# Substitutions in an antibody Fv modelled against ribosomal protein L38e

A loop proline, the second of a consecutive pair, marked the site studied on ribosomal protein L38e from Dikarya. On one side of it lay helices bearing hydrophobic and basic residues, and on the other lay a strand with backbone groups available for pairing. All structures and outcomes reported here were predicted by a structural model and, although plausible, were not verified by experiment.

Target sequence: MPQEVSDIKTFIEICRRKDASSARIKKNRATHQTKFKVRCKRYLYTLVLKDSDKAEKLRQSLPPNLTIAETPKKNAKGKRVAKTT

Starting Fv: VH: EVQLVESGGGLVQPGRSLRLSCTASGFPLSSNHMSWVRQAPGKGLEWVAEIWPDMIDQHTEYAESVKGRFTISRDDSKSIVYLQMNSLRTEDTALYYCTRLTTLKPKGTNVYQAAIAVWGKGTTVTVSS VL: DIQMTQSPSSVSASVGDRVTITCRASQSIGIKLNWYQQKPGKAPKLLIYAASNLQSGVPSRFSGSGSGTDFTLTISSLQPEDFASYFCQQTSSYPYTFGGGTKVEME

A model of the two together, with the target as the first chain:
């Protein structure tokens, strides 16, 4: 079940939990929001950030043993041209 | 340009204390996981301690062999990571490397994975009577 | 703690040989395994991360494979600069343990 978290410290503490298995990062280009989601045993916790610099700092600050996936970009104009590094 | 330079090693007697320093340059220390890895003479690598970026607090992790005796800390304004080593034992004798743990995303993937991409040259600690 | 058992502890080889080093984890670590090279008197250098991904600047003769508990580092054609010690490391859970190392030496 989704649970929204309102502050960065609380989100990081949830990510440190032993039942935290993975995280996903999704950037919304239209709203300039970055959503962080962490999967735990019972809940999927979500944090939304509007500041891209804070979002990158948070990504770098997540536990290193947590699997972190970035949502793939959608194809522009119906073709796939992007390469990720 | 990215560098880690360790200092503070030396010869000490068992039971004494020593503080290692790691000066970081070429990157912002505040957004990085930092750790210490040691290597006893002629031996392999042993992970010792890690300190996380300070978003709110400074989370730390330790190897069991040093827990309660060693303390890792950071001063982001000076770009320095410390390792305070108390109650030193002869088995703590080693070359101590400061390291940066980096999350890397393989080309063609969307998943980050952790690895030690930056190593210092190390500082030697000898604990001997 | 996750134990990393690395074998062999040493191998004597000649330039041009294929060298295979194995690393076994005491429990599943997925693909969270890194390989490092250490030349005498130098700090370790990252070769391979996430089991199979070459770090920038690492020659393509190095390759990694495996997942779960069993992992392999292969040097397809040994070069003079490859005589060194090699270590695996898991990053699945703290403490991030290393294997015992493999020394690749001439002859």

Residues were numbered sequentially along each chain. In the starting design, heavy CDR-H2 faced the target helices, CDR-H3 ran along the strand, and heavy His33, Trp52, Leu101 and Ala114 surrounded the loop proline, target Pro64. The light chain met target Asn65 and Thr67. Each round made one substitution in the current lead, the best design up to that point, and only improvements were carried forward.

## Round 1: heavy M55P

Proline replaced heavy Met55, a CDR-H2 residue that lay against target Ile8, Ile12, Lys57, Leu58 and Ser61. Predicted affinity was essentially unchanged, and the starting design remained the current lead.

The proline touched target Lys9 and Ile12, and the backbone of light Ser92 lost its hydrogen bond to target Asn65. The contacts did not explain why this smaller footprint was tolerated.

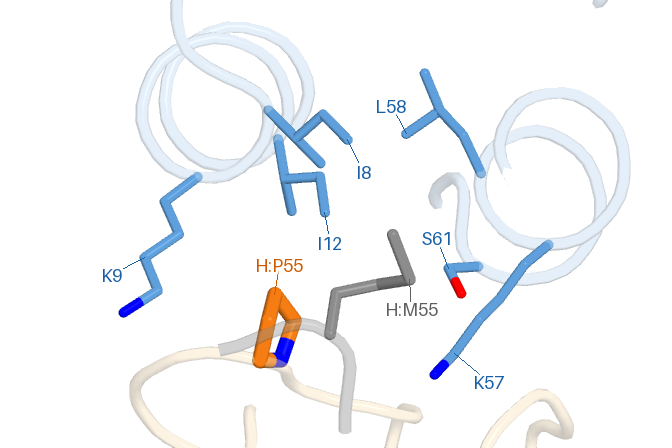
Heavy M55P beside target Ile8, Lys9, Ile12, Lys57, Leu58 and Ser61, with the old side chain in gray, the new one in orange and target residues in blue. Only one of the repeated predictions is pictured each time, with dashes for its possible hydrogen bonds; the text counts only contacts that most of the models share.

## Round 2: heavy N110S

Heavy Asn110 in CDR-H3 hydrogen-bonded to the backbone of target Glu70 through both its main chain and its side chain. With serine in its place, the design was predicted to bind about equally well, and asparagine was retained.

Serine kept only the main-chain bond, suggesting that the asparagine amide contributed little.

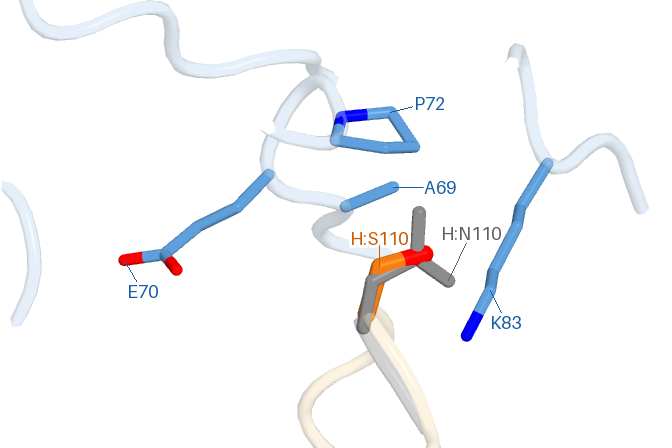
Heavy N110S with target Ala69, Glu70, Pro72 and Lys83.

## Round 3: heavy A114D

Heavy Ala114 in CDR-H3, which rested against target Pro64, was changed to aspartate. By the model, the variant was far less likely to bind, and it was discarded.

The complex could not be placed reliably, so no new contacts could be assigned. A larger, charged group probably fitted poorly against the nonpolar proline ring, where it would shed water without gaining a partner.

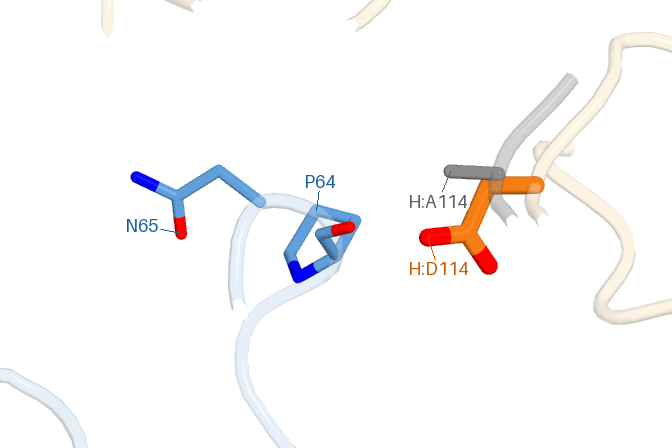
Heavy A114D with target Pro64 and Asn65.

## Round 4: heavy M55F

Phenylalanine replaced heavy Met55 on the helical patch formed by target Ile8, Ile12, Lys57, Leu58 and Ser61. The variant was predicted to bind better and became the current lead.

The ring touched the same residues as methionine and may have filled this largely nonpolar surface more completely, with less flexibility to lose. Elsewhere, heavy Gln113 gained a hydrogen bond to target Thr67, and light Tyr96 reached target Pro64. Hydrogen bonds from heavy His33 to the target Gln60 backbone and from heavy Thr103 to target Arg59 disappeared, as did the salt bridge between heavy Lys105 and target Glu70. The benefit therefore need not have been purely local.

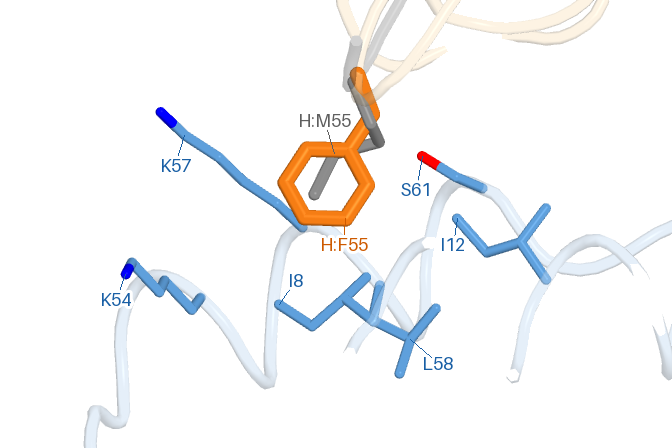
Heavy M55F, with the old binder laid onto the new pose, beside target Ile8, Ile12, Lys54, Lys57, Leu58 and Ser61.

## Round 5: light G30S

Light Gly30 in CDR-L1, which had no persistent contact with the target, was changed to serine. The variant matched the current lead in silico and was not adopted.

Serine likewise found no stable partner, probably because the position lay too far from the target.

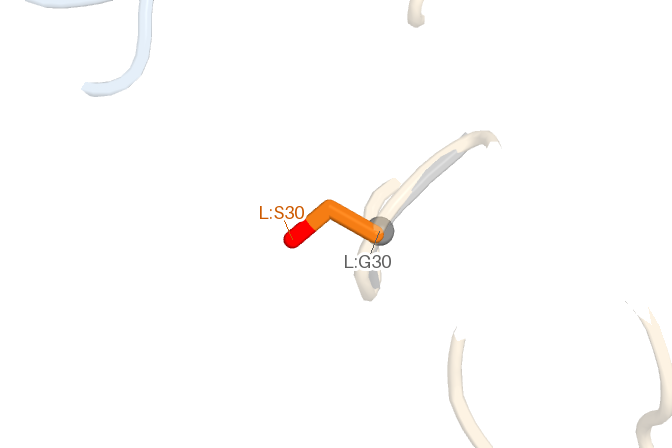
Light G30S, with no target residue near enough to be drawn.

## Round 6: heavy H33G

Heavy His33 in CDR-H1 lay against target Ser61 and Pro64 and hydrogen-bonded to the backbone of target Leu62. Its replacement by glycine lowered predicted affinity sharply, so histidine stayed.

No dependable binding arrangement emerged. Removing the imidazole presumably cost both the packing and the hydrogen bond, and glycine may also have loosened the CDR.

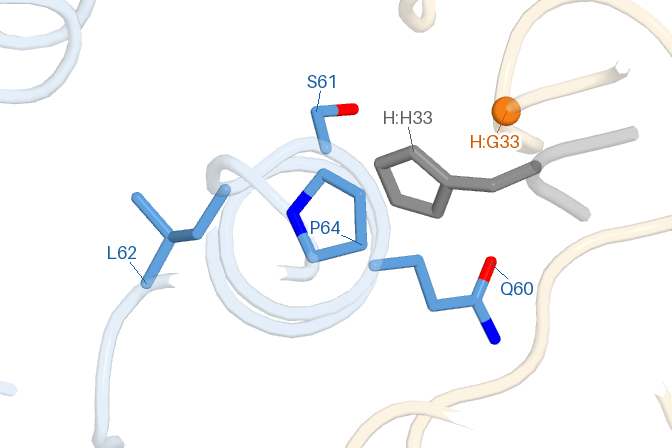
Heavy H33G with target Gln60, Ser61, Leu62 and Pro64.

## Round 7: heavy T103R

Arginine replaced heavy Thr103, a CDR-H3 residue that made no lasting target contact in the current lead. The resulting design was expected to be a stronger binder and took over as the current lead.

Heavy Arg103 hydrogen-bonded to the backbone of target Leu62 and Pro63 and lay against target Leu62 and Ile68. The longer side chain apparently spanned a gap that threonine had left open, bringing its donor groups to the carbonyls of the target loop.

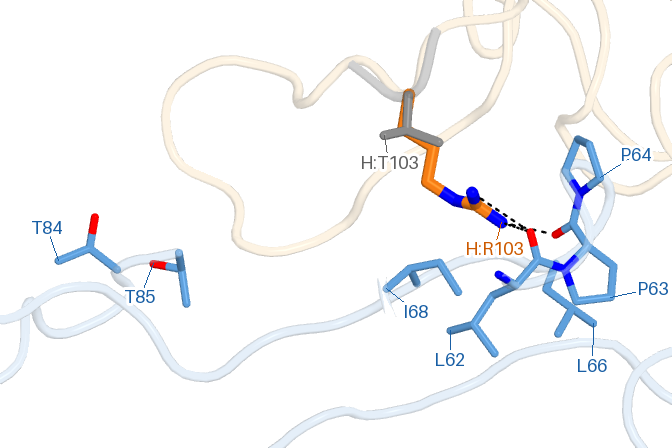
Heavy T103R with target Leu62, Pro63, Pro64, Leu66 and Ile68.

## Round 8: heavy N110H

Histidine was introduced in place of heavy Asn110, which bonded to the backbone of target Glu70 and by now also packed against that residue and target Pro72. Predicted affinity held steady, and the current lead was kept.

Histidine preserved the main-chain bond and the contact with target Pro72. Together with the serine result, this suggested that backbone pairing mattered more here than side-chain identity.

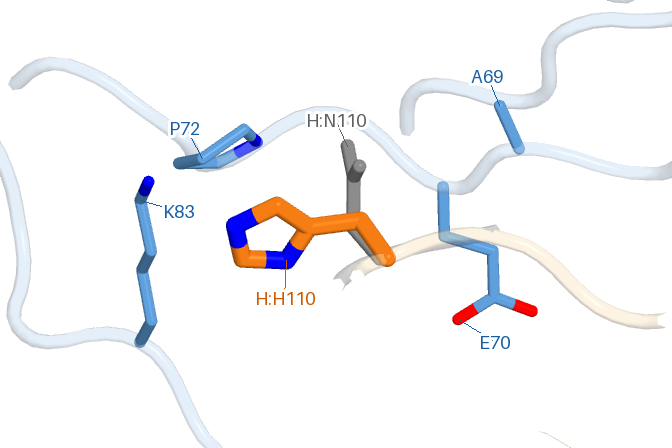
Heavy N110H with target Ala69, Glu70, Pro72 and Lys83.

## Round 9: heavy H59T

Heavy His59 in CDR-H2, which lay against target Arg16, was replaced by threonine. The variant was predicted to bind worse and was set aside.

Threonine formed a hydrogen bond to target Arg16, but heavy Asp57 switched its salt bridge from that arginine to target Lys9. The new bond probably did not make up for the lost ring packing and the altered charge pairing.

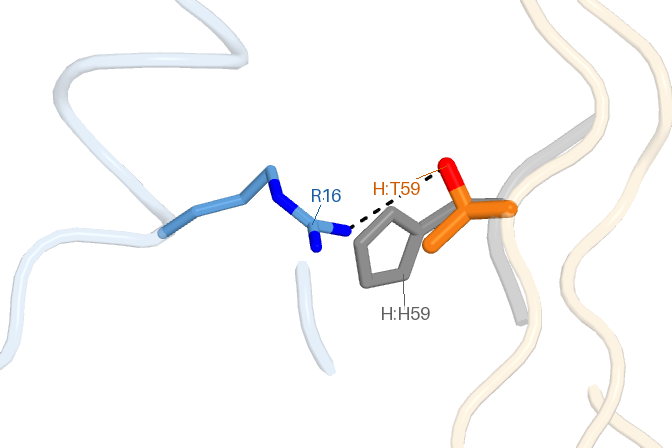
Heavy H59T with target Arg16.

## Round 10: heavy W52R

Arginine was substituted for heavy Trp52 in CDR-H2, whose side chain covered target Arg16, Pro63 and Pro64. The design underperformed the current lead by a wide margin in silico and was dropped.

The new arginine still touched target Pro63, but it lost target Pro64 and placed a positive charge near target Arg16. Heavy His33 and Phe55 both lost their packing against target Ser61, although the histidine regained its bond to the target Gln60 backbone. Charge repulsion was the likely main cause.

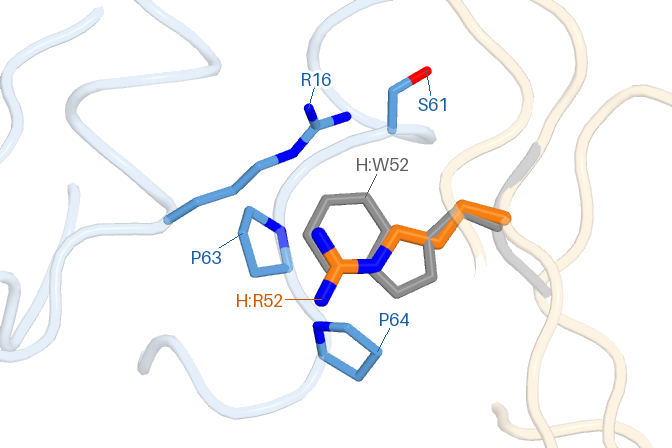
Heavy W52R with target Arg16, Ser61, Pro63 and Pro64.

## Round 11: heavy V111I

Heavy Val111 in CDR-H3 only grazed target Thr67, Ile68 and Ala69. Enlarging it to isoleucine left the design about as likely to bind, by the model, and valine was retained.

Isoleucine settled against target Ala69, but the added nonpolar contact was apparently too small to matter.

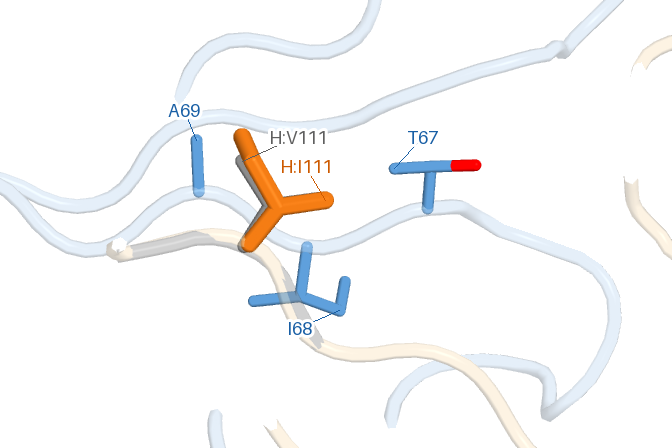
Heavy V111I with target Thr67, Ile68 and Ala69.

## Round 12: heavy V111T

The same heavy Val111, with its marginal contact along the target strand, was changed to the similarly shaped but polar threonine. Predicted affinity was comparable, and the current lead stood.

Threonine lay against target Thr67 and Ala69. Tolerance of both a larger and a more polar residue suggested a partly exposed position.

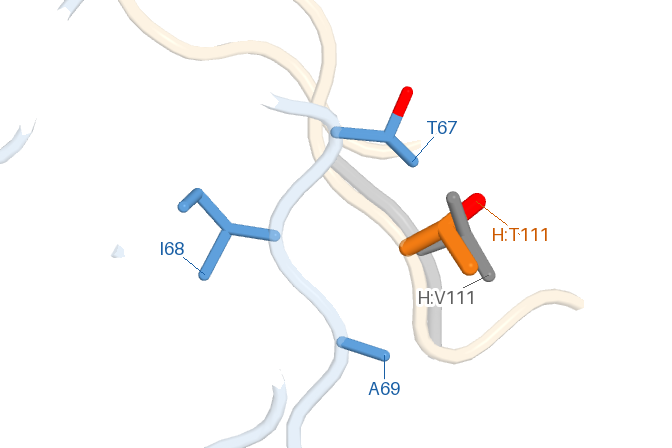
Heavy V111T with target Thr67, Ile68 and Ala69.

## Round 13: light Y94A

Light Tyr94 in CDR-L3, which brushed target Pro64, was shortened to alanine. The variant performed on a par with the current lead in silico and was not carried forward.

Alanine made no consistent target contact. Despite its size, the tyrosine ring seemed to have added little to the interface.

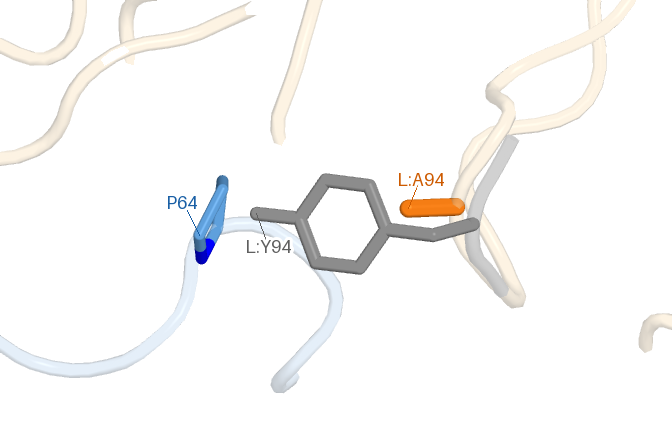
Light Y94A with target Pro64.

## Round 14: heavy R103F

Phenylalanine replaced heavy Arg103, which bonded to the backbone of target Leu62 and Pro63 and touched target Leu62 and Ile68. The design was expected to be a similarly strong binder, and arginine was kept.

The ring gave up the hydrogen bonds and packed against target Pro64 and Ile68. Both large residues reached target Ile68 where threonine had not, so filling this space may have mattered more than the particular chemistry.

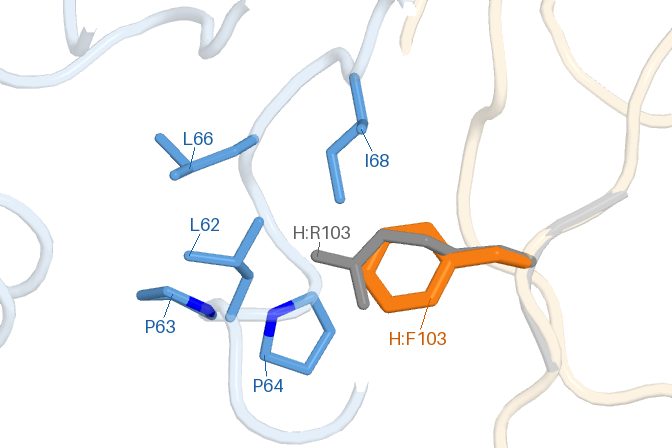
Heavy R103F with target Leu62, Pro63, Pro64, Leu66 and Ile68.

## Round 15: heavy H59D

Aspartate replaced heavy His59 at its contact with target Arg16. Predicted affinity was much lower, and the substitution was rejected.

The aspartate packed against target Arg16 and formed a salt bridge with it, while heavy Asp57 again turned from that arginine to target Lys9. Both substitutions at this position thus removed the ring and displaced an existing pair, a plausible shared cause. Crowding of neighbouring carboxylates may have made aspartate the more costly.

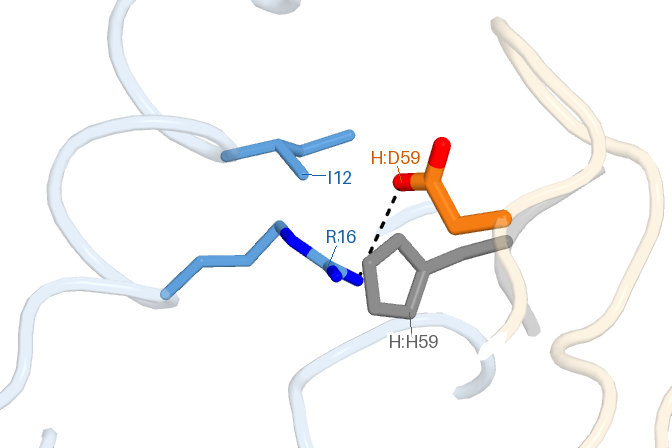
Heavy H59D with target Ile12 and Arg16.

## Round 16: heavy W52D

Heavy Trp52, in contact with target Arg16, Pro63 and Pro64, was changed to aspartate. The variant was predicted to bind about as well as the current lead, which kept its tryptophan.

Aspartate lost the aromatic packing but formed a salt bridge with target Arg16, which probably compensated. Here heavy Asp57 kept its own pairing. The contrast with W52R pointed to the sign of the charge as the deciding factor.

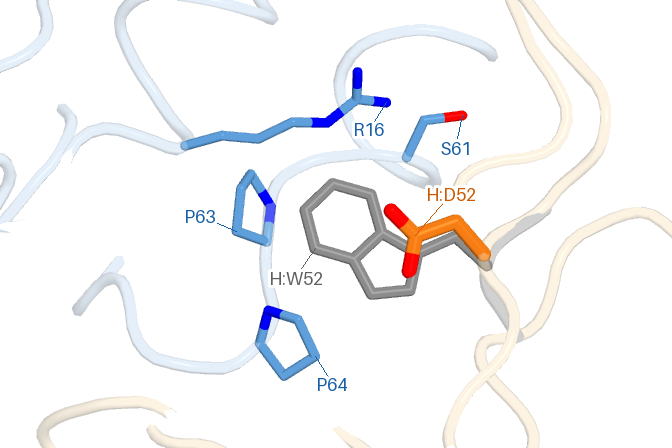
Heavy W52D with target Arg16, Ser61, Pro63 and Pro64.

## Round 17: light T91L

Leucine replaced light Thr91, a CDR-L3 residue in glancing contact with target Asn65. The variant outperformed the current lead in silico and replaced it.

Leucine also only skimmed target Asn65, so direct contacts did not explain the gain. An indirect effect on the packing of neighbouring CDRs was possible.

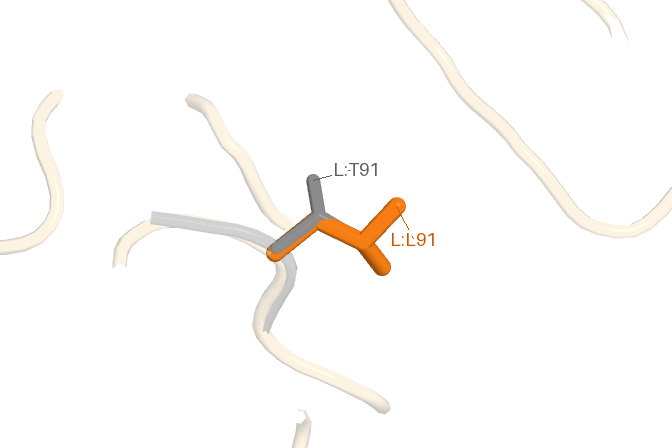
Light T91L, with no target residue close enough to be shown.

## The final design and the preferences of the site

The best design overall combined heavy M55F, heavy T103R and light T91L. It was predicted to bind far better than the starting Fv, and its interface was modelled with confidence.

Final Fv: VH: EVQLVESGGGLVQPGRSLRLSCTASGFPLSSNHMSWVRQAPGKGLEWVAEIWPDFIDQHTEYAESVKGRFTISRDDSKSIVYLQMNSLRTEDTALYYCTRLTRLKPKGTNVYQAAIAVWGKGTTVTVSS VL: DIQMTQSPSSVSASVGDRVTITCRASQSIGIKLNWYQQKPGKAPKLLIYAASNLQSGVPSRFSGSGSGTDFTLTISSLQPEDFASYFCQQLSSYPYTFGGGTKVEME

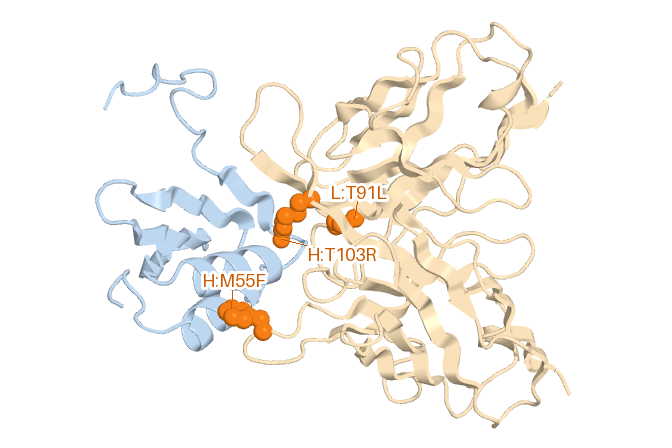
The whole final complex, with the target in pale blue, the binder in pale orange and side chains that differ from the start as orange spheres.

The predictions favored a binder that enclosed target Pro64, with histidine at heavy position 33 and a small nonpolar residue at heavy 114. They also favored phenylalanine at heavy 55 on the helical patch, a large side chain at heavy 103 reaching target Ile68 and, for unclear reasons, leucine at light 91. Heavy Asn110 and Tyr112 held the target strand through backbone pairing, while light Lys32, Ser92 and Tyr96 bonded to target Asn65. The substitutions tried at heavy 110 and 111 and light 30 and 94 made little difference.

Around target Arg16, the predictions favored keeping heavy His59 and the heavy Asp57 salt bridge, with either tryptophan or aspartate at heavy 52. They argued against placing a positive charge at heavy 52, disturbing that salt bridge from heavy 59, removing the heavy His33 side chain, or pressing a carboxylate against target Pro64 from heavy 114.